# Designing a minibinder against a HicB-like antitoxin

A histidine on one of the target's strands marked the binding site, where a phenylalanine and a leucine of the starting 93-residue minibinder rested against it. The target was a HicB-like antitoxin domain-containing protein from Eubacteriales. All structures and outcomes here were computed, and none was measured.

Target sequence: MIVSYPAVFYKLEDGAYSVAFPDFGVATHGEDLEDATRMAIECLASRIKCLKEYDEEIPKPTLDLNLVEVDEKDGEDDYIEATKQIITVDVEEYARKHFDKSVKKNLTIPKWMNDLALELNINFSKTLQDALLDEINRKRREIAIDEE

Starting binder: GERERVSFLAERLKDGKYEVIARSRGGNVLASEEVNEEEYEEVERILFPKSVSKKRKKFLRKLLKKHAILGLFSLESFEKARKLLEKIRKERR

Predicted structure:
Amino acid sequence: MIVSYPAVFYKLEDGAYSVAFPDFGVATHGEDLEDATRMAIECLASRIKCLKEYDEEIPKPTLDLNLVEVDEKDGEDDYIEATKQIITVDVEEYARKHFDKSVKKNLTIPKWMNDLALELNINFSKTLQDALLDEINRKRREIAIDEE
Amino acid sequence: GERERVSFLAERLKDGKYEVIARSRGGNVLASEEVNEEEYEEVERILFPKSVSKKRKKFLRKLLKKHAILGLFSLESFEKARKLLEKIRKERR
Repeated sequence: MIVSYPAVFYKLEDGAYSVAFPDFGVATHGEDLEDATRMAIECLASRIKCLKEYDEEIPKPTLDLNLVEVDEKDGEDDYIEATKQIITVDVEEYARKHFDKSVKKNLTIPKWMNDLALELNINFSKTLQDALLDEINRKRREIAIDEE
Repeated sequence: GERERVSFLAERLKDGKYEVIARSRGGNVLASEEVNEEEYEEVERILFPKSVSKKRKKFLRKLLKKHAILGLFSLESFEKARKLLEKIRKERR
């Protein structure tokens, strides 16, 4: 899936940039223009993938750059220049190269548990991942203690 | 060699606290914490080393009023921040 969203690049006096995506309410930063552009691509791809994985609505892009909001300057400690740029990424291809891969697991749970979870609109994948992460972290701490 | 990285997302909440989320790149939640202003400042010091200017940090905090902020950090840096938060919370009891 190829997506295009406007970003606002805020240049700072030290040559660094902050990059904001007004349609998502998300921002990032980089050491220079090249790094900031790389982070903008990562940010866009990550945000789209996350929204899709959690079945959340993806905001429509504001493609008319004249309608893209730029934060007002607030004194001398603010940005020196703001520019607008459309950032384009193939989210699936970017994820294939750079993101952790997901695997499918087939599991069996009691019917009563399945039926209640569906009624409560529980996200099975997220719930499982949170629980597994807690267990992974617990086991990692046990290994680190034994290595003393 | 290869470096394991995490994406870090910070968002300012309506009550003035911050939600901080670490994910593997592209999705899996590794840790999620709600922190107050003081705790966020300590996390920020660990995640943004001395080479990051005070002006850049100030501007990022301005953006946090309207935006969640995403960055990429080493897993080691994130684990340091997480351990610091646990220590602070223990000391407040």

All substitutions were in the binder, and each design was compared with the baseline, the best design up to that point.

## 1. His67Tyr and Leu70Ser

Binder His67, in a loop, lay against target Ala20, Gly25, Val26 and Ala27, while Leu70, in strand 4, touched target Cys43. Predicted binding was much stronger, and this became the baseline. Tyr67 additionally reached target Pro22, and Ser70 lost Cys43 but kept the backbone hydrogen bonds to target Ala27 and Thr28. The larger ring plausibly covered this nonpolar patch better, though neither substitution was tested alone.

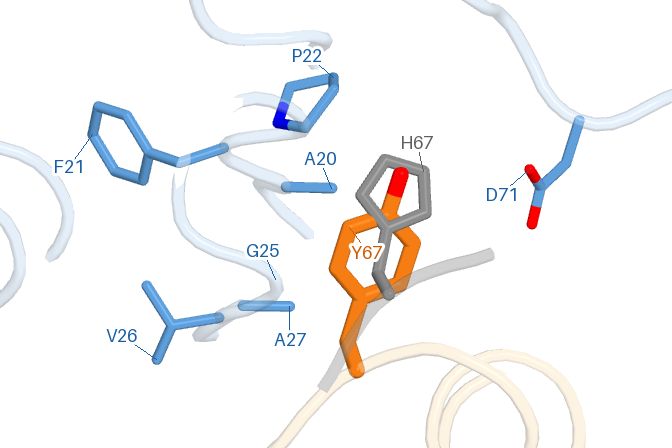
His67Tyr beside target Ala20, Pro22 and Ala27, with the old side chain gray, the new one orange and target residues blue. These views use one predicted model apiece and draw its polar contacts as dashes; the text follows the consensus of the predictions, so the two can differ.

## 2. Leu30Phe and Tyr67Arg

Binder Leu30, in strand 3, had no persistent contact in this baseline, whereas Tyr67 covered the nonpolar patch. The pair was predicted to be damaging. Phe30 grazed target Leu133, and Arg67 traded target Pro22 and Ala27 for a salt bridge to Asp71. These contacts did not reveal which substitution was responsible.

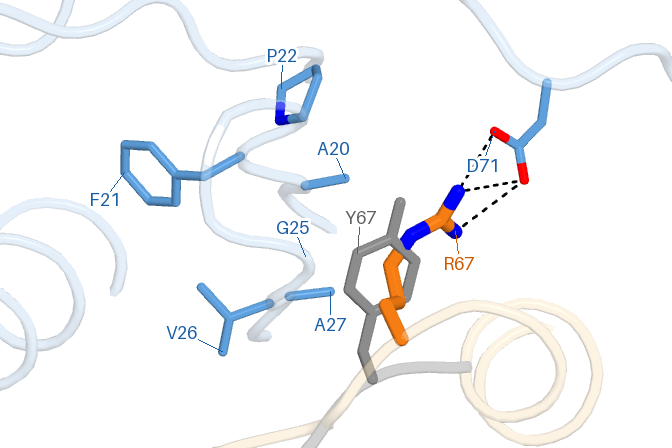
Tyr67Arg near target Pro22, Ala27 and Asp71.

## 3. Ala68Tyr and Lys90Phe

Binder Ala68, in strand 4, made backbone hydrogen bonds to target Gly25 and Ala27; Lys90, in helix 3, had no lasting contact. The design scored far below the baseline. Tyr68 kept those bonds without adding contacts, and Phe90 met target Arg141 and Ile145. Binder Leu60 left target His29, so the added bulk may have disturbed the fit.

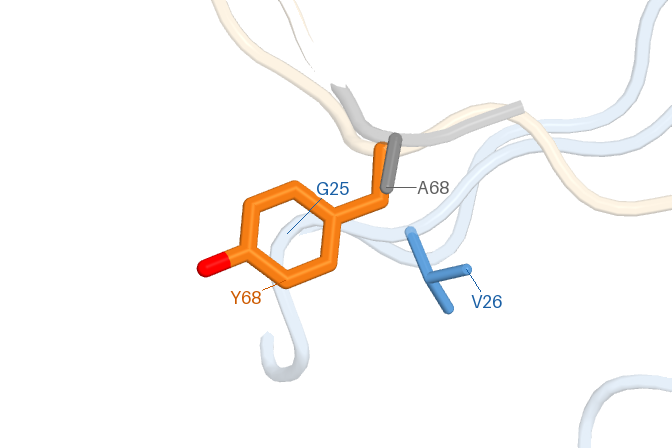
Ala68Tyr beside target Gly25 and Val26.

## 4. Ser53Ile and Leu63Tyr

Binder Ser53, in a loop, hydrogen-bonded to target Asp14, and Leu63, in helix 2, lightly touched target Tyr10, Ser18, Ala27 and Asp71. Predicted binding was much weaker. Neither replacement held a contact, and the binder shifted position. Isoleucine could not supply the side-chain hydrogen bond, and tyrosine may have been too large for the space.

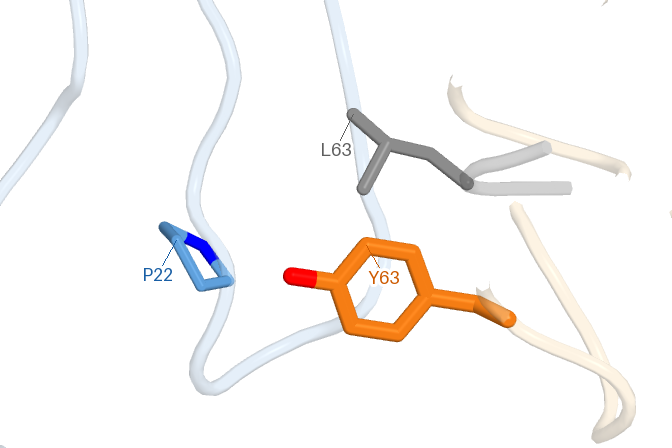
Leu63Tyr near target Pro22, with the old binder superimposed on the new pose.

## 5. Phe48Tyr and Ser70Met

Binder loop residue Phe48 rested on target His29, while Ser70 engaged the target through its backbone. The pair was predicted to be advantageous and was carried forward. Tyr48 added a hydrogen bond to His29, and Met70 reached Met39, Glu42 and Cys43 on a target helix. Either the new hydroxyl or the long, flexible nonpolar side chain could have contributed.

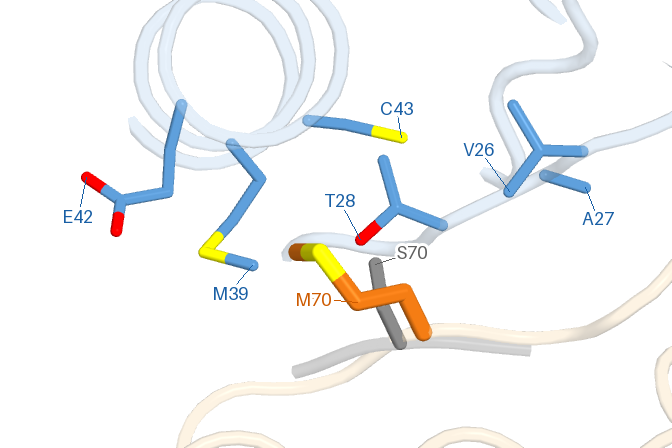
Ser70Met among target Ala27, Thr28, Met39, Glu42 and Cys43.

## 6. Asn28Met and Phe73Met

Binder Asn28, in a loop, brushed target Ser102, and Phe73, in strand 4, had no stable target contact. This design scored above the baseline and replaced it. Met28 added only a glancing contact with target Gln129, and Met73 made none, leaving the gain largely unexplained.

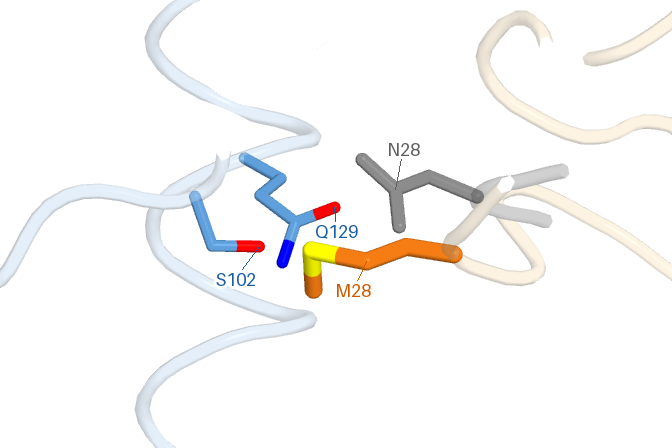
Asn28Met near target Ser102 and Gln129.

## 7. Arg5Leu and Arg56Gln

Binder Arg5, in strand 1, grazed target Asp100. Arg56, in helix 2, lay against target Leu12 and Ala16, hydrogen-bonded to His29 and formed a salt bridge with Glu31. The substitutions were expected to hurt considerably. Leu5 made no contact, while Gln56 lost the salt bridge but touched target Leu12 and His29 and bonded to the backbone of Tyr17 and Gly30. Removing two positive charges may have mattered against this acidic target, but the cause was not isolated.

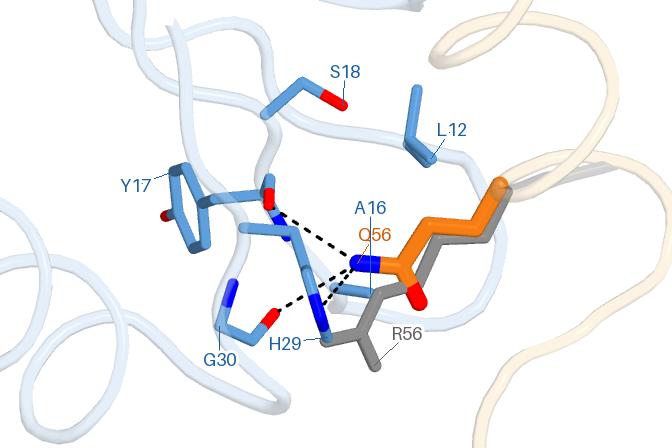
Arg56Gln among target Leu12, Tyr17, His29 and Gly30, with the old binder superimposed on the new pose.

## 8. Phe59Trp and Glu76Phe

Binder Phe59, in helix 2, sat among target Tyr10, Leu12, Ser18, Asp78 and Tyr79; Glu76, in helix 3, skimmed target Asn137. Predicted binding was weaker. Trp59 gained a hydrogen bond to Ser18 but lost Asp78, and Phe76 held no contact. The pocket may have suited the smaller ring, although Phe76 could also have been responsible.

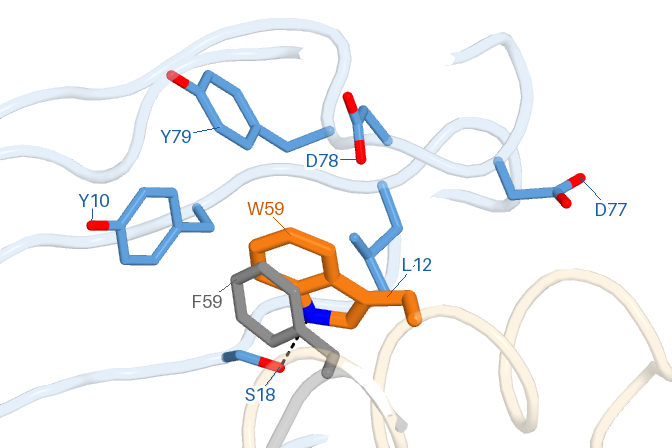
Phe59Trp among target Tyr10, Leu12, Ser18, Asp78 and Tyr79.

## 9. Lys62His and Glu79Gln

Binder Lys62, in helix 2, formed salt bridges with target Asp74 and Asp78 and bonded to the Glu72 backbone. Glu79, in helix 3, hydrogen-bonded to target Asn137 near the like-charged Asp134. The pair was predicted to be tolerated, and the baseline stayed. His62 bonded to target Asp71 instead, while Gln79 kept Asn137. Relief of repulsion may have offset the lost salt bridges, or both effects were small.

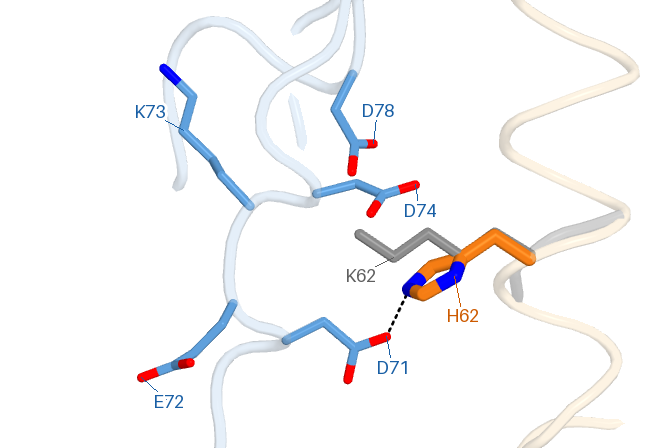
Lys62His near target Asp71, Glu72, Asp74 and Asp78.

## 10. Gly26Gln and Lys66Asn

Binder Gly26, in a loop, lay loosely by target Lys49, Glu53 and Phe99, and Lys66, in helix 2, formed a salt bridge with target Asp71. The design scored level with the baseline and was not kept. Gln26 touched target Asp100 and made a backbone hydrogen bond with Lys49, possibly compensating for Asn66, which only grazed target Gly25 and Asp71.

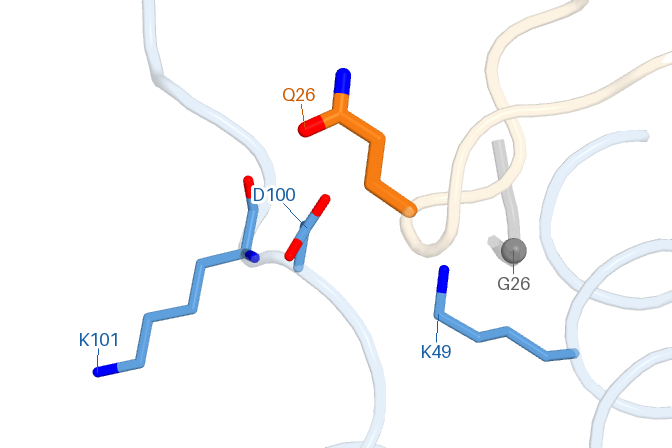
Gly26Gln near target Lys49 and Asp100, with the old binder superimposed on the new pose.

## 11. Phe59Pro and Tyr67Trp

Binder Phe59 occupied the pocket by target Tyr10, and Tyr67 covered the patch around target Ala20. The pair was predicted to be severely damaging. Trp67 preserved the tyrosine's contacts, but Pro59 retained only target Leu12. Proline was the likelier cause, since it left the pocket mostly empty and tends to distort helices.

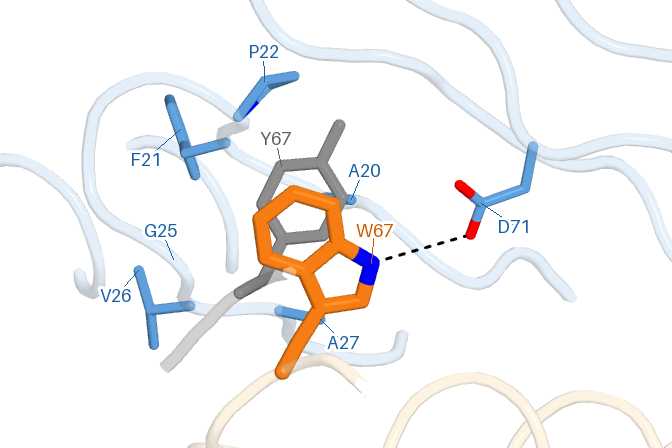
Tyr67Trp beside target Ala20, Pro22, Val26 and Ala27.

## 12. Glu2Lys and Phe59Arg

Binder Glu2, in the N-terminal loop, had no regular target contact, while Phe59 filled its pocket. The design scored below the baseline. Lys2 stayed free, and Arg59 formed salt bridges with target Asp71 and Asp78 but lost Tyr10 and Ser18. Charge pairing apparently did not replace the fit of the phenyl ring.

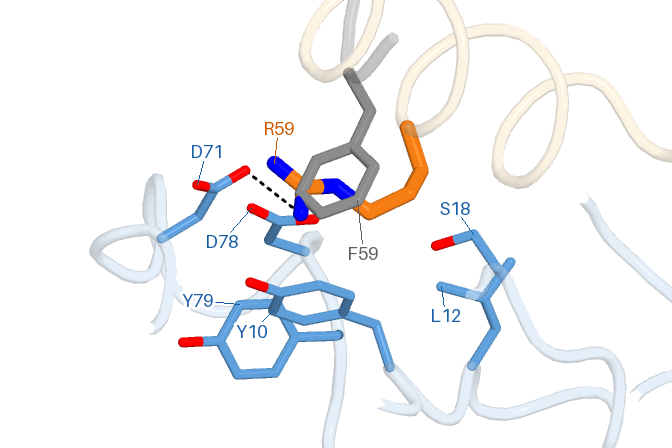
Phe59Arg among target Tyr10, Ser18, Asp71 and Asp78.

## 13. Glu4Asp and Arg56Ile

Binder loop residue Glu4 paired with target Arg38, and Arg56 contacted target Leu12, Ala16, His29 and Glu31. Predicted binding was essentially unchanged, so the baseline remained. Both salt bridges disappeared, but Ile56 lay against target Leu12, Glu13 and His29. Nonpolar packing seemed sufficient here, suggesting that design 7 suffered from the polar glutamine or from Arg5Leu, rather than simply from losing the charge at 56.

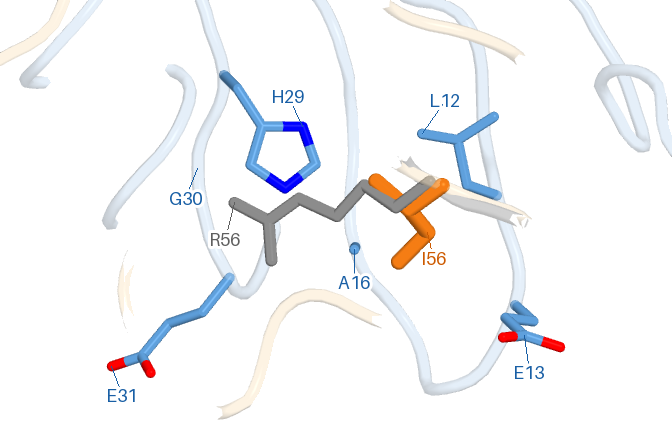
Arg56Ile near target Leu12, Glu13, His29 and Glu31.

## 14. Glu2Lys and Tyr67Arg

Binder Glu2 was free of steady contacts, and Tyr67 lay across target Ala20, Pro22 and Gly25 to Ala27. The pair was predicted to be tolerated but was not adopted. Lys2 again made no contact; Arg67 lost Pro22, kept the rest and formed a salt bridge with target Asp71, perhaps an even trade. This pointed to Phe59Arg as the liability in design 12 and, less firmly because the baseline differed, to Leu30Phe in design 2.

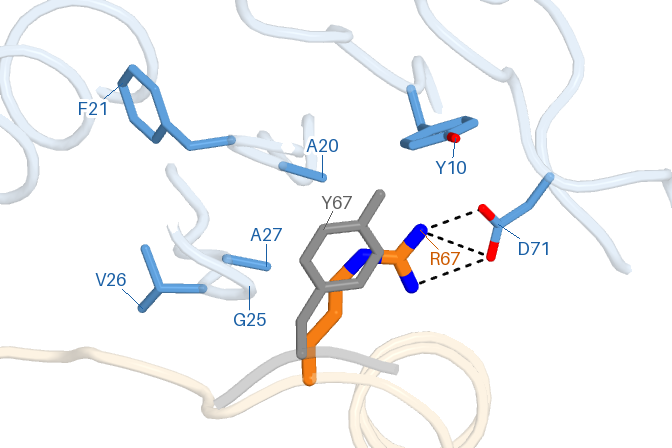
Tyr67Arg beside target Ala20, Val26, Ala27 and Asp71.

## 15. Ala68Ser and Met70Glu

Binder Ala68 and Met70 both paired with the target strand, and Met70 also touched target Met39, Glu42 and Cys43. The substitutions were expected to hurt. The backbone bonds survived, but Glu70 kept only Cys43 of those three partners. A negative charge probably suited this partly nonpolar spot near Glu42 poorly, though Ser68 may have contributed.

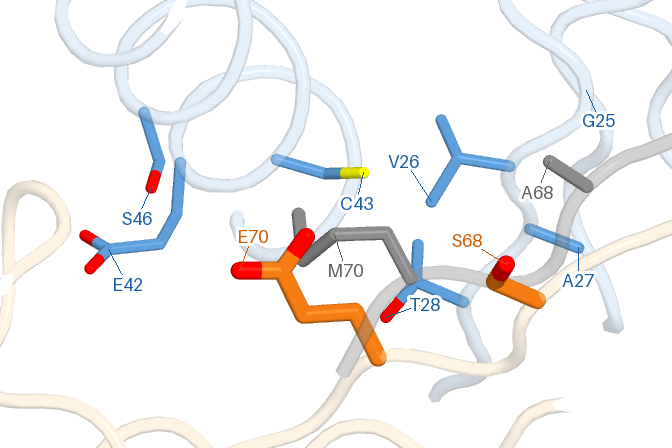
Met70Glu and Ala68Ser near target Gly25, Ala27, Glu42 and Cys43.

## What the predictions favored

Design 6 was the best overall and scored far above the start, with a confidently predicted interface. It carried Asn28Met, Phe48Tyr, His67Tyr, Leu70Met and Phe73Met.

Final binder: GERERVSFLAERLKDGKYEVIARSRGGMVLASEEVNEEEYEEVERILYPKSVSKKRKKFLRKLLKKYAIMGLMSLESFEKARKLLEKIRKERR

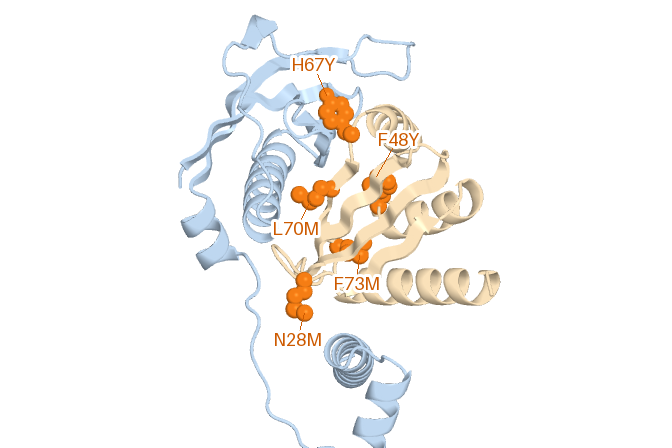
The final complex, with the target pale blue, the binder pale orange and side chains that differ from the start as orange spheres.

The predictions favored a binder strand paired through positions 68 and 70 with target Gly25 to Thr28, with alanine at 68 and methionine at 70 reaching target Met39 and Cys43. They also favored binder Phe59 in the pocket by target Tyr10 and Tyr79, Tyr48 against target His29, and tyrosine at 67 over target Ala20 and Pro22, although arginine could serve there. Binder position 56 accepted arginine or isoleucine against target Leu12, and the salt bridges from binder positions 4, 62 and 66 appeared replaceable.

Because substitutions came in pairs, individual assignments remained inferences. With that limit, the predictions argued against replacing binder Phe59, placing tyrosine at 63 or 68, losing the Ser53 hydroxyl, or introducing glutamine at 56 or a negative charge at 70.